The target is a bacterial formylmethanofuran dehydrogenase subunit E domain-containing protein.

Target sequence: MQPFEALLEEAVAFHGHLCPGQVLGVRMAIAGCRALGIDEPKAAGKALAVFVEINRCAADALQSVTGCSLGRRNLWHVDYGKMAATFADLPAARAVRVVARDDARERVAHYVPGIRDARRAQTEGYGLMPDAELFALAPVAILPGWLDRRRGRVVCGRCGEGVNYGRETWAEGTVLCRPCAGDRYCVALAGRTSPAVPSGGAALTRASRAGARGRRRMPRASARRPEG

Starting nanobody, numbered sequentially: EVQLVESGGRLVRTGGSLRLSCAASGFTIRRYRSGWFRQAPGKEREVVAAIGGFLGYTTHASFVKGRFTISRDNAKNTVYLQMNSLKPEDTAVYYCAATDDPYFYSPTEEYYWGQGTQVTVSS

Predicted structure:
Amino acid sequence: MQPFEALLEEAVAFHGHLCPGQVLGVRMAIAGCRALGIDEPKAAGKALAVFVEINRCAADALQSVTGCSLGRRNLWHVDYGKMAATFADLPAARAVRVVARDDARERVAHYVPGIRDARRAQTEGYGLMPDAELFALAPVAILPGWLDRRRGRVVCGRCGEGVNYGRETWAEGTVLCRPCAGDRYCVALAGRTSPAVPSGGAALTRASRAGARGRRRMPRASARRPEG
Amino acid sequence: EVQLVESGGRLVRTGGSLRLSCAASGFTIRRYRSGWFRQAPGKEREVVAAIGGFLGYTTHASFVKGRFTISRDNAKNTVYLQMNSLKPEDTAVYYCAATDDPYFYSPTEEYYWGQGTQVTVSS
Repeated sequence: MQPFEALLEEAVAFHGHLCPGQVLGVRMAIAGCRALGIDEPKAAGKALAVFVEINRCAADALQSVTGCSLGRRNLWHVDYGKMAATFADLPAARAVRVVARDDARERVAHYVPGIRDARRAQTEGYGLMPDAELFALAPVAILPGWLDRRRGRVVCGRCGEGVNYGRETWAEGTVLCRPCAGDRYCVALAGRTSPAVPSGGAALTRASRAGARGRRRMPRASARRPEG
Repeated sequence: EVQLVESGGRLVRTGGSLRLSCAASGFTIRRYRSGWFRQAPGKEREVVAAIGGFLGYTTHASFVKGRFTISRDNAKNTVYLQMNSLKPEDTAVYYCAATDDPYFYSPTEEYYWGQGTQVTVSS
């Protein structure tokens, strides 16, 4: 494992600036990997998975230290809104959940009494505090549904878009993507157009959508997919 | 090889000033938390001051507050301890130390240690 200060510098470069969440996230990743006996998390590749329970700056720090990422499908966001992450050694079937103690911010002043700004005090103080004052660690088991690596693609019977990795649903004998089944985060603004780009910027006029390929008609009733 | 080499310890009068240096080789001091411990005869080694690598925050023991200042020169890969208003009770061997860990408190933790430099403050 690289030194804490070096890992923090790399995490800040990745994230774009220093904040309390970067310091906590780096400390959290070190604690989790150490508890698993993983000294070189980036060398573990897809054997290491991380489940982060909050979508804040700490998630970028976890990605920076561990090399786990959304695109590698070994960094998952489980949206509980908790400053916590679980580190799993998949071949060993071992996992440790690391939770940031909520009262750590109240103890920060003891470590940085000369800093009056609360955000700066947290940033510096989290870098000075012992692990036992920052975190609670617990061995845990990852539920099997979260380890399912289903493959395949089906085409939505309503919109024609391809649905990967078993994320489709079924209604009255047809396969649907989640948005067509009513689980949407956005709606189309029919009848509206993007503002024109002055001076002939026609950049968006030829946008195209990748076509769907083949249909799989075999729904699975069991697995639920993690968000993120 | 990884080394920390202290220098600058000598005999000084009460009220005098002294600057200790700790040159690091075999590693980049900015990537570590580093600082100074001291050990007086018959006493346990105790933390004097520490400086973060990337974070850069400094801490000082209460017994040296306002008199000693820790600093670092990244280009020279060197940590300094400026010691002012020296007292006979500051007489000790001063050790430079560095750690992989974020904290710098107890001499019983794992550190990379220098050989020490003697500071003697005459009355």

All structures and binding effects here come from computation, not measurement.

## Arg31→Leu

The binder's Arg31, in CDR1, rests against target Ala6. When leucine replaces it, predicted binding declines sharply. The mutant has no reliable bound structure, so contacts cannot explain the loss.

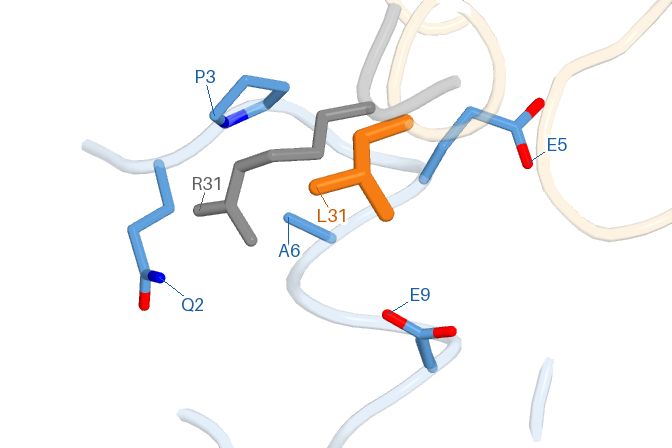
Arg31→Leu, with the old side chain gray, the new one orange, and target residues including Gln2, Ala6 and Glu9 blue. Here and below, any dashes link polar atoms that lie close in one sampled model; the text goes by what most predictions agree on, which may be fewer bonds.

## Asp100→Gly/Asp101→Glu

In CDR3, Asp100 touches target Pro3 and shares a backbone hydrogen bond with target Phe4, while Asp101 forms a salt bridge with target Arg34. This mutant is predicted to bind far better and becomes the baseline. Gly100 gives up Pro3 but keeps the hydrogen bond, and Glu101 keeps the bridge. Shedding a charge or lengthening the acid's reach could each be responsible.

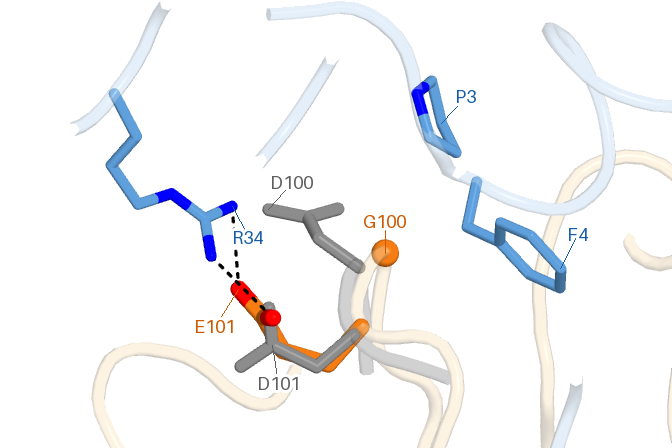
Asp100→Gly/Asp101→Glu beside target Pro3, Phe4 and Arg34.

## Tyr32→Arg/Gly52→Glu

Tyr32 in CDR1 lies against target Pro3, and Gly52 in CDR2 grazes target Glu5. The predicted effect of this pair is much weaker binding. No convincing complex emerges. Losing a ring against proline may hurt, as may placing an acid near Glu5.

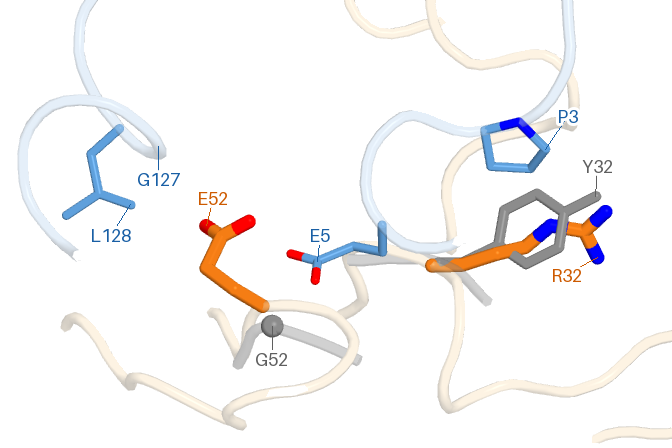
Tyr32→Arg/Gly52→Glu overlaid on the baseline's pose, near target Pro3 and Glu5.

## Gly53→Ser/Tyr57→Arg

In CDR2, Gly53 brushes target Glu5, while Tyr57 nestles among target Val112, Ile115, Glu124 and Leu128. For this mutant, predicted affinity falls steeply. Its placement on the target is uncertain. Arginine may suit that largely hydrophobic patch poorly, or serine may crowd the loop.

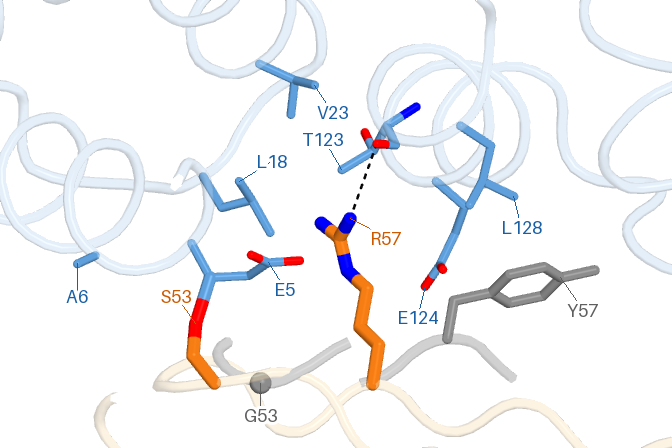
Gly53→Ser/Tyr57→Arg with target Glu5, Glu124 and Leu128.

## Gly53→Ala/Glu101→Asp

This mutant adds a methyl group at Gly53, beside target Glu5, and shortens the acid paired with target Arg34. The predictions suggest that this leaves affinity much lower, with no dependable binding mode. Asp101 made its bridge in the starting design, which casts suspicion on alanine, although neither substitution is tested alone.

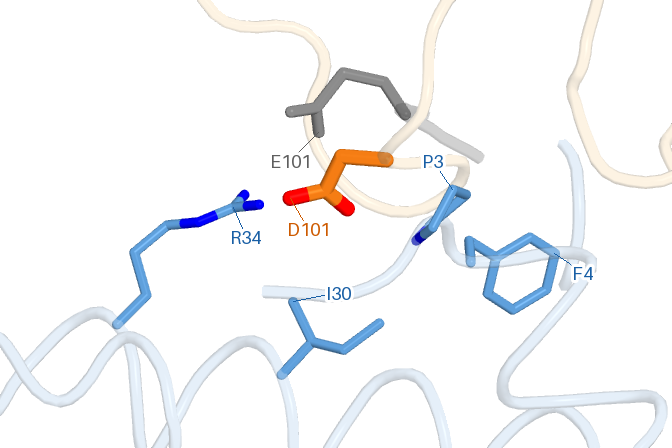
Glu101→Asp overlaid on the baseline's pose, near target Phe4 and Arg34.

## Gly53→Asp/Leu55→Lys

Gly53 only skims the target, but its CDR2 neighbor Leu55 contacts target Phe4, Leu8 and Leu18, and hydrogen-bonds through its backbone to Glu5. When both substitutions enter the baseline, modelled binding declines drastically. No clear pose remains. Repulsion from Glu5 and a charge among hydrophobic residues are both plausible causes.

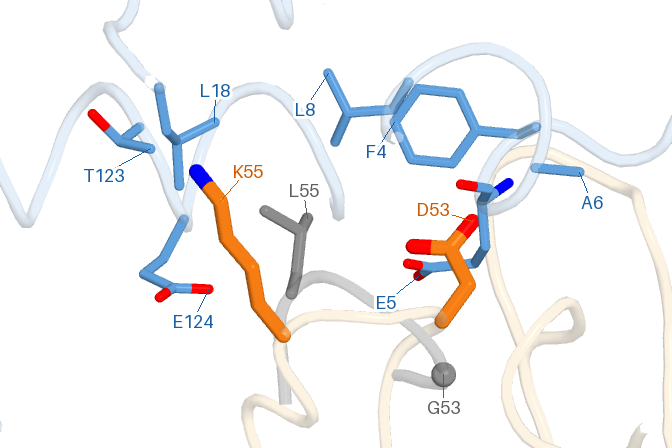
Gly53→Asp/Leu55→Lys superimposed on the baseline's pose, with target Phe4, Glu5, Leu8 and Leu18.

## Leu55→Asp/Glu101→Leu

Here the binder's leucine against target Phe4, Leu8 and Leu18 becomes an acid, and its acid facing target Arg34 becomes leucine. The mutant is expected to bind far worse and cannot be placed reliably. Both substitutions look mismatched: aspartate is costly to bury, and leucine cannot form a salt bridge.

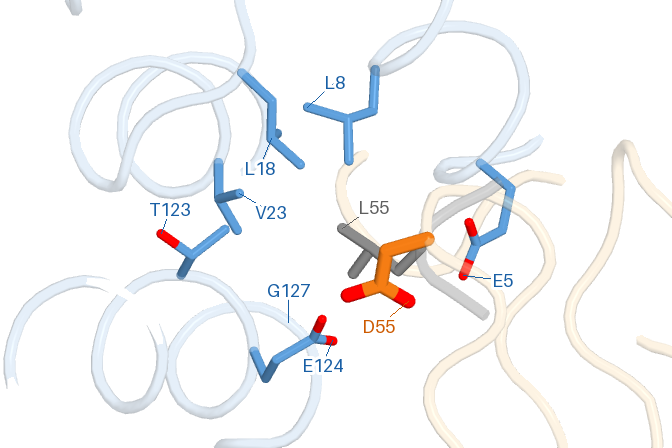
Leu55→Asp laid onto the baseline's pose, near target Glu5, Leu8 and Leu18.

## Phe54→Met/Tyr103→Asp

Phe54 in CDR2 lies along a target helix, touching Glu5, Leu8, Glu9 and Val12. Tyr103 in CDR3 leans on target Pro130. The computed result of replacing both is much weaker binding. Met54 keeps its backbone bond to Glu5 but no longer packs against it, and Asp103 hardly reaches Pro130. Contacts gained elsewhere, including a bridge from binder Arg31 to target Glu9, apparently cannot make up for losing the two rings.

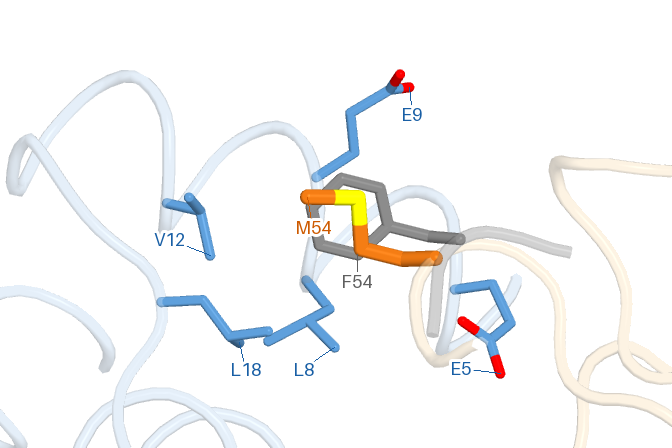
Phe54→Met against target Glu5, Leu8, Glu9 and Val12.

## Tyr57→Asp/Pro102→Gln

Tyr57 covers the target patch around Val112 and Leu128, while Pro102 in CDR3 meets target Phe4 and Arg27. For this mutant, computed affinity falls far below the baseline. Gln102 keeps both partners and adds target Gly127, but Asp57 retains only target Glu124 and sits near the like-charged Glu5. Binder Leu55 also loses contacts. Repulsion and lost packing are reasonable explanations, though glutamine may contribute.

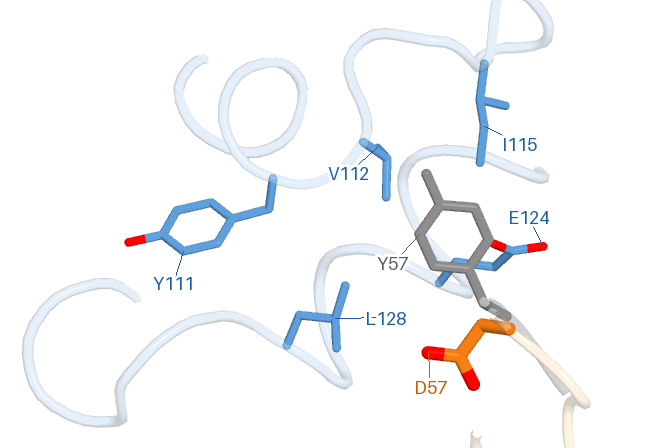
Tyr57→Asp with target Val112, Ile115, Glu124 and Leu128.

## Leu55→Glu

This substitution changes only the leucine that meets target Phe4, Leu8 and Leu18. It would seem to leave predicted affinity far lower, and no credible complex forms. As lysine and aspartate also hinted, this hydrophobic cluster probably rejects charge.

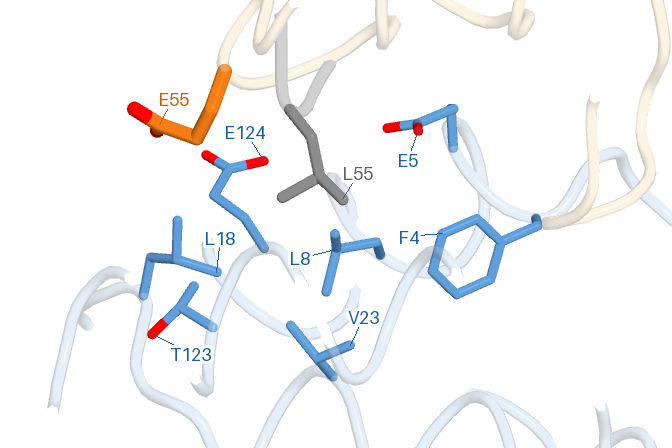
Leu55→Glu among target Phe4, Leu8 and Leu18.

## Pro102→Val

The binder's Pro102 sits against target Phe4 and Arg27. When valine takes its place, predicted binding holds roughly steady, and the baseline keeps proline. Val102 preserves both contacts and adds target Leu128, while binder Arg31 trades target Gln2 for Glu10. A compact nonpolar side chain may be all this position needs.

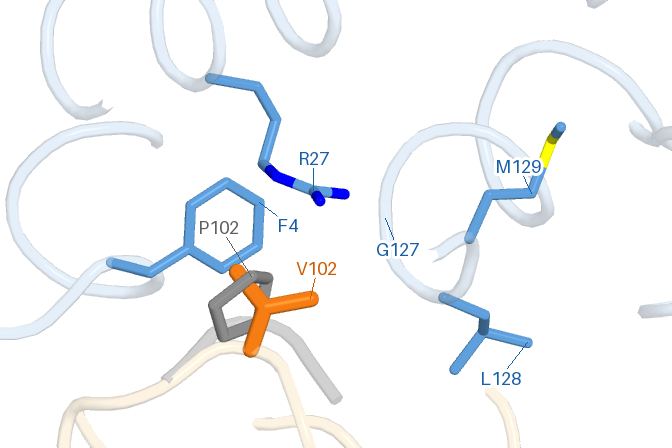
Pro102→Val beside target Phe4, Arg27 and Leu128.

## Phe54→Leu/Tyr105→Asp

Phe54 spans the target helix from Glu5 to Val12, whereas Tyr105 in CDR3 just brushes target Pro130. The mutant's modelled interface binds far worse. Leu54 keeps the backbone bond but packs only against Leu8, Asp105 has no lasting contact, and binder Leu55 loses its hold on target Phe4 and Glu5. Leucine may cover too little of the helix, but the added acid could also matter.

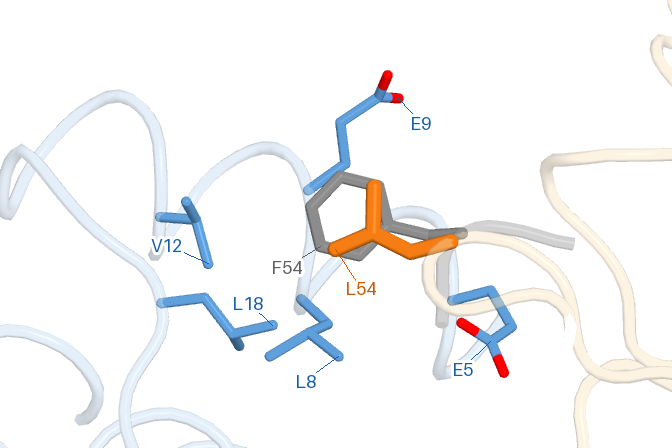
Phe54→Leu facing target Glu5, Leu8, Glu9 and Val12.

## Gly100→Ser

The binder's Gly100 holds target Phe4 through a backbone-to-backbone hydrogen bond. The predicted effect of serine is stronger binding, and this mutant becomes the baseline. Ser100 keeps the bond and touches target Pro3, while binder Arg30 gains packing against target Glu9. Serine may help by restoring the contact that aspartate made, without its charge.

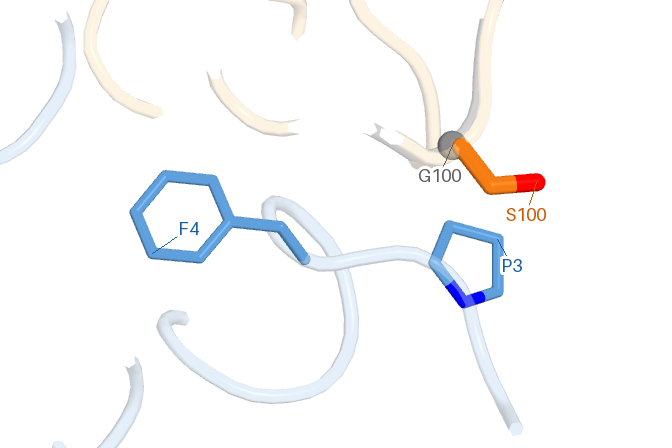
Gly100→Ser next to target Pro3 and Phe4.

## Gly52→Thr

The binder's Gly52 makes only glancing contact with target Glu5. With threonine there, predicted affinity falls sharply. Thr52 merely grazes target Glu5 and Leu128, but other contacts rearrange: Phe54 stops packing against Glu5, and Arg30 against target Glu9. Glycine probably provides space or a backbone shape that the loop needs, which would also fit the earlier glutamate mutant.

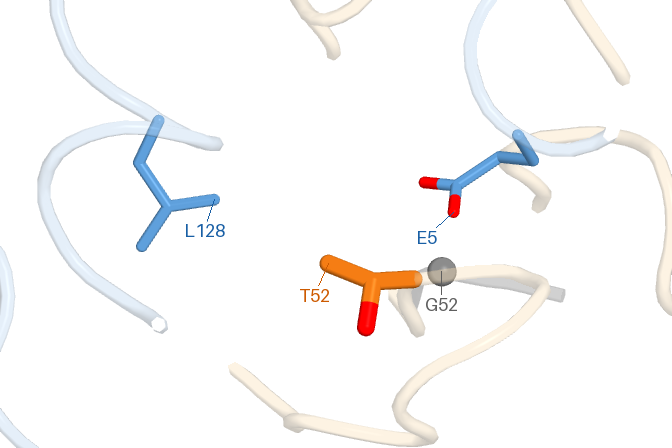
Gly52→Thr near target Glu5 and Leu128.

## Arg31→His

In the baseline, Arg31 hydrogen-bonds to target Gln2 and rests on Ala6. Histidine appears to leave computed affinity lower. His31 keeps Ala6 and bonds to target Glu9 instead of Gln2, while binder Thr59 loses touch with target Leu128. A shorter, mostly neutral side chain seems only a partial replacement.

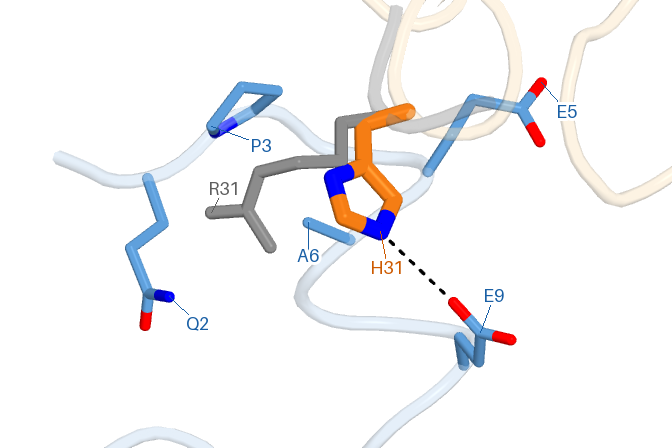
Arg31→His with target Gln2, Ala6 and Glu9.

## Arg31→Glu

This substitution reverses the charge of the binder residue touching target Gln2 and Ala6. When it enters the baseline, predicted binding declines steeply. Glu31 keeps Ala6 but makes no hydrogen bond to the target, and binder Thr59 again loses its contact. Taken with leucine and histidine, this suggests that a long, positive hydrogen-bond donor best suits the acidic target helix.

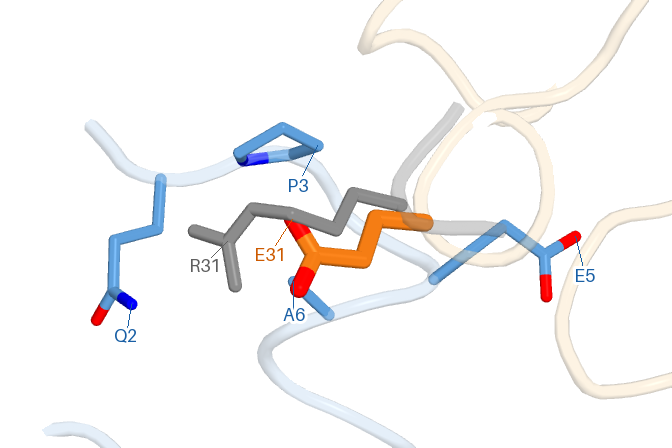
Arg31→Glu with target Gln2, Glu5 and Ala6.

## What the target favors

The best design carries Asp100→Ser/Asp101→Glu and is predicted to bind far better than the start, with moderate confidence in its modelled interface.

Final sequence: EVQLVESGGRLVRTGGSLRLSCAASGFTIRRYRSGWFRQAPGKEREVVAAIGGFLGYTTHASFVKGRFTISRDNAKNTVYLQMNSLKPEDTAVYYCAATSEPYFYSPTEEYYWGQGTQVTVSS

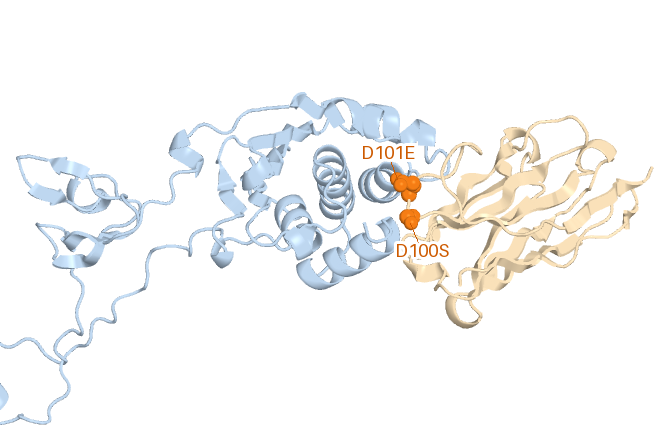
The final complex, with the target pale blue, the binder pale orange, and side chains that differ from the start as orange spheres.

The predictions favor a hydrophobic CDR2: Phe54 along the target helix at Leu8 and Val12, Leu55 against target Phe4, Leu8 and Leu18, and Tyr57 over target Val112, Ile115 and Leu128. Glycine looks best at binder positions 52 and 53, though the evidence for 53, 54 and 57 comes only from double mutants.

In CDR1, they favor arginine at 31, alongside Arg30 and Arg33, which bridge to target Glu9 and Glu5. In CDR3, they favor a small, neutral serine at 100, glutamate at 101 facing target Arg34, and proline or valine at 102. Binder Tyr32 and Tyr103 each rest on a target proline and seem worth keeping.

For predicted affinity, avoid charge at the hydrophobic contacts, added bulk at the two glycines, and the loss of Arg31.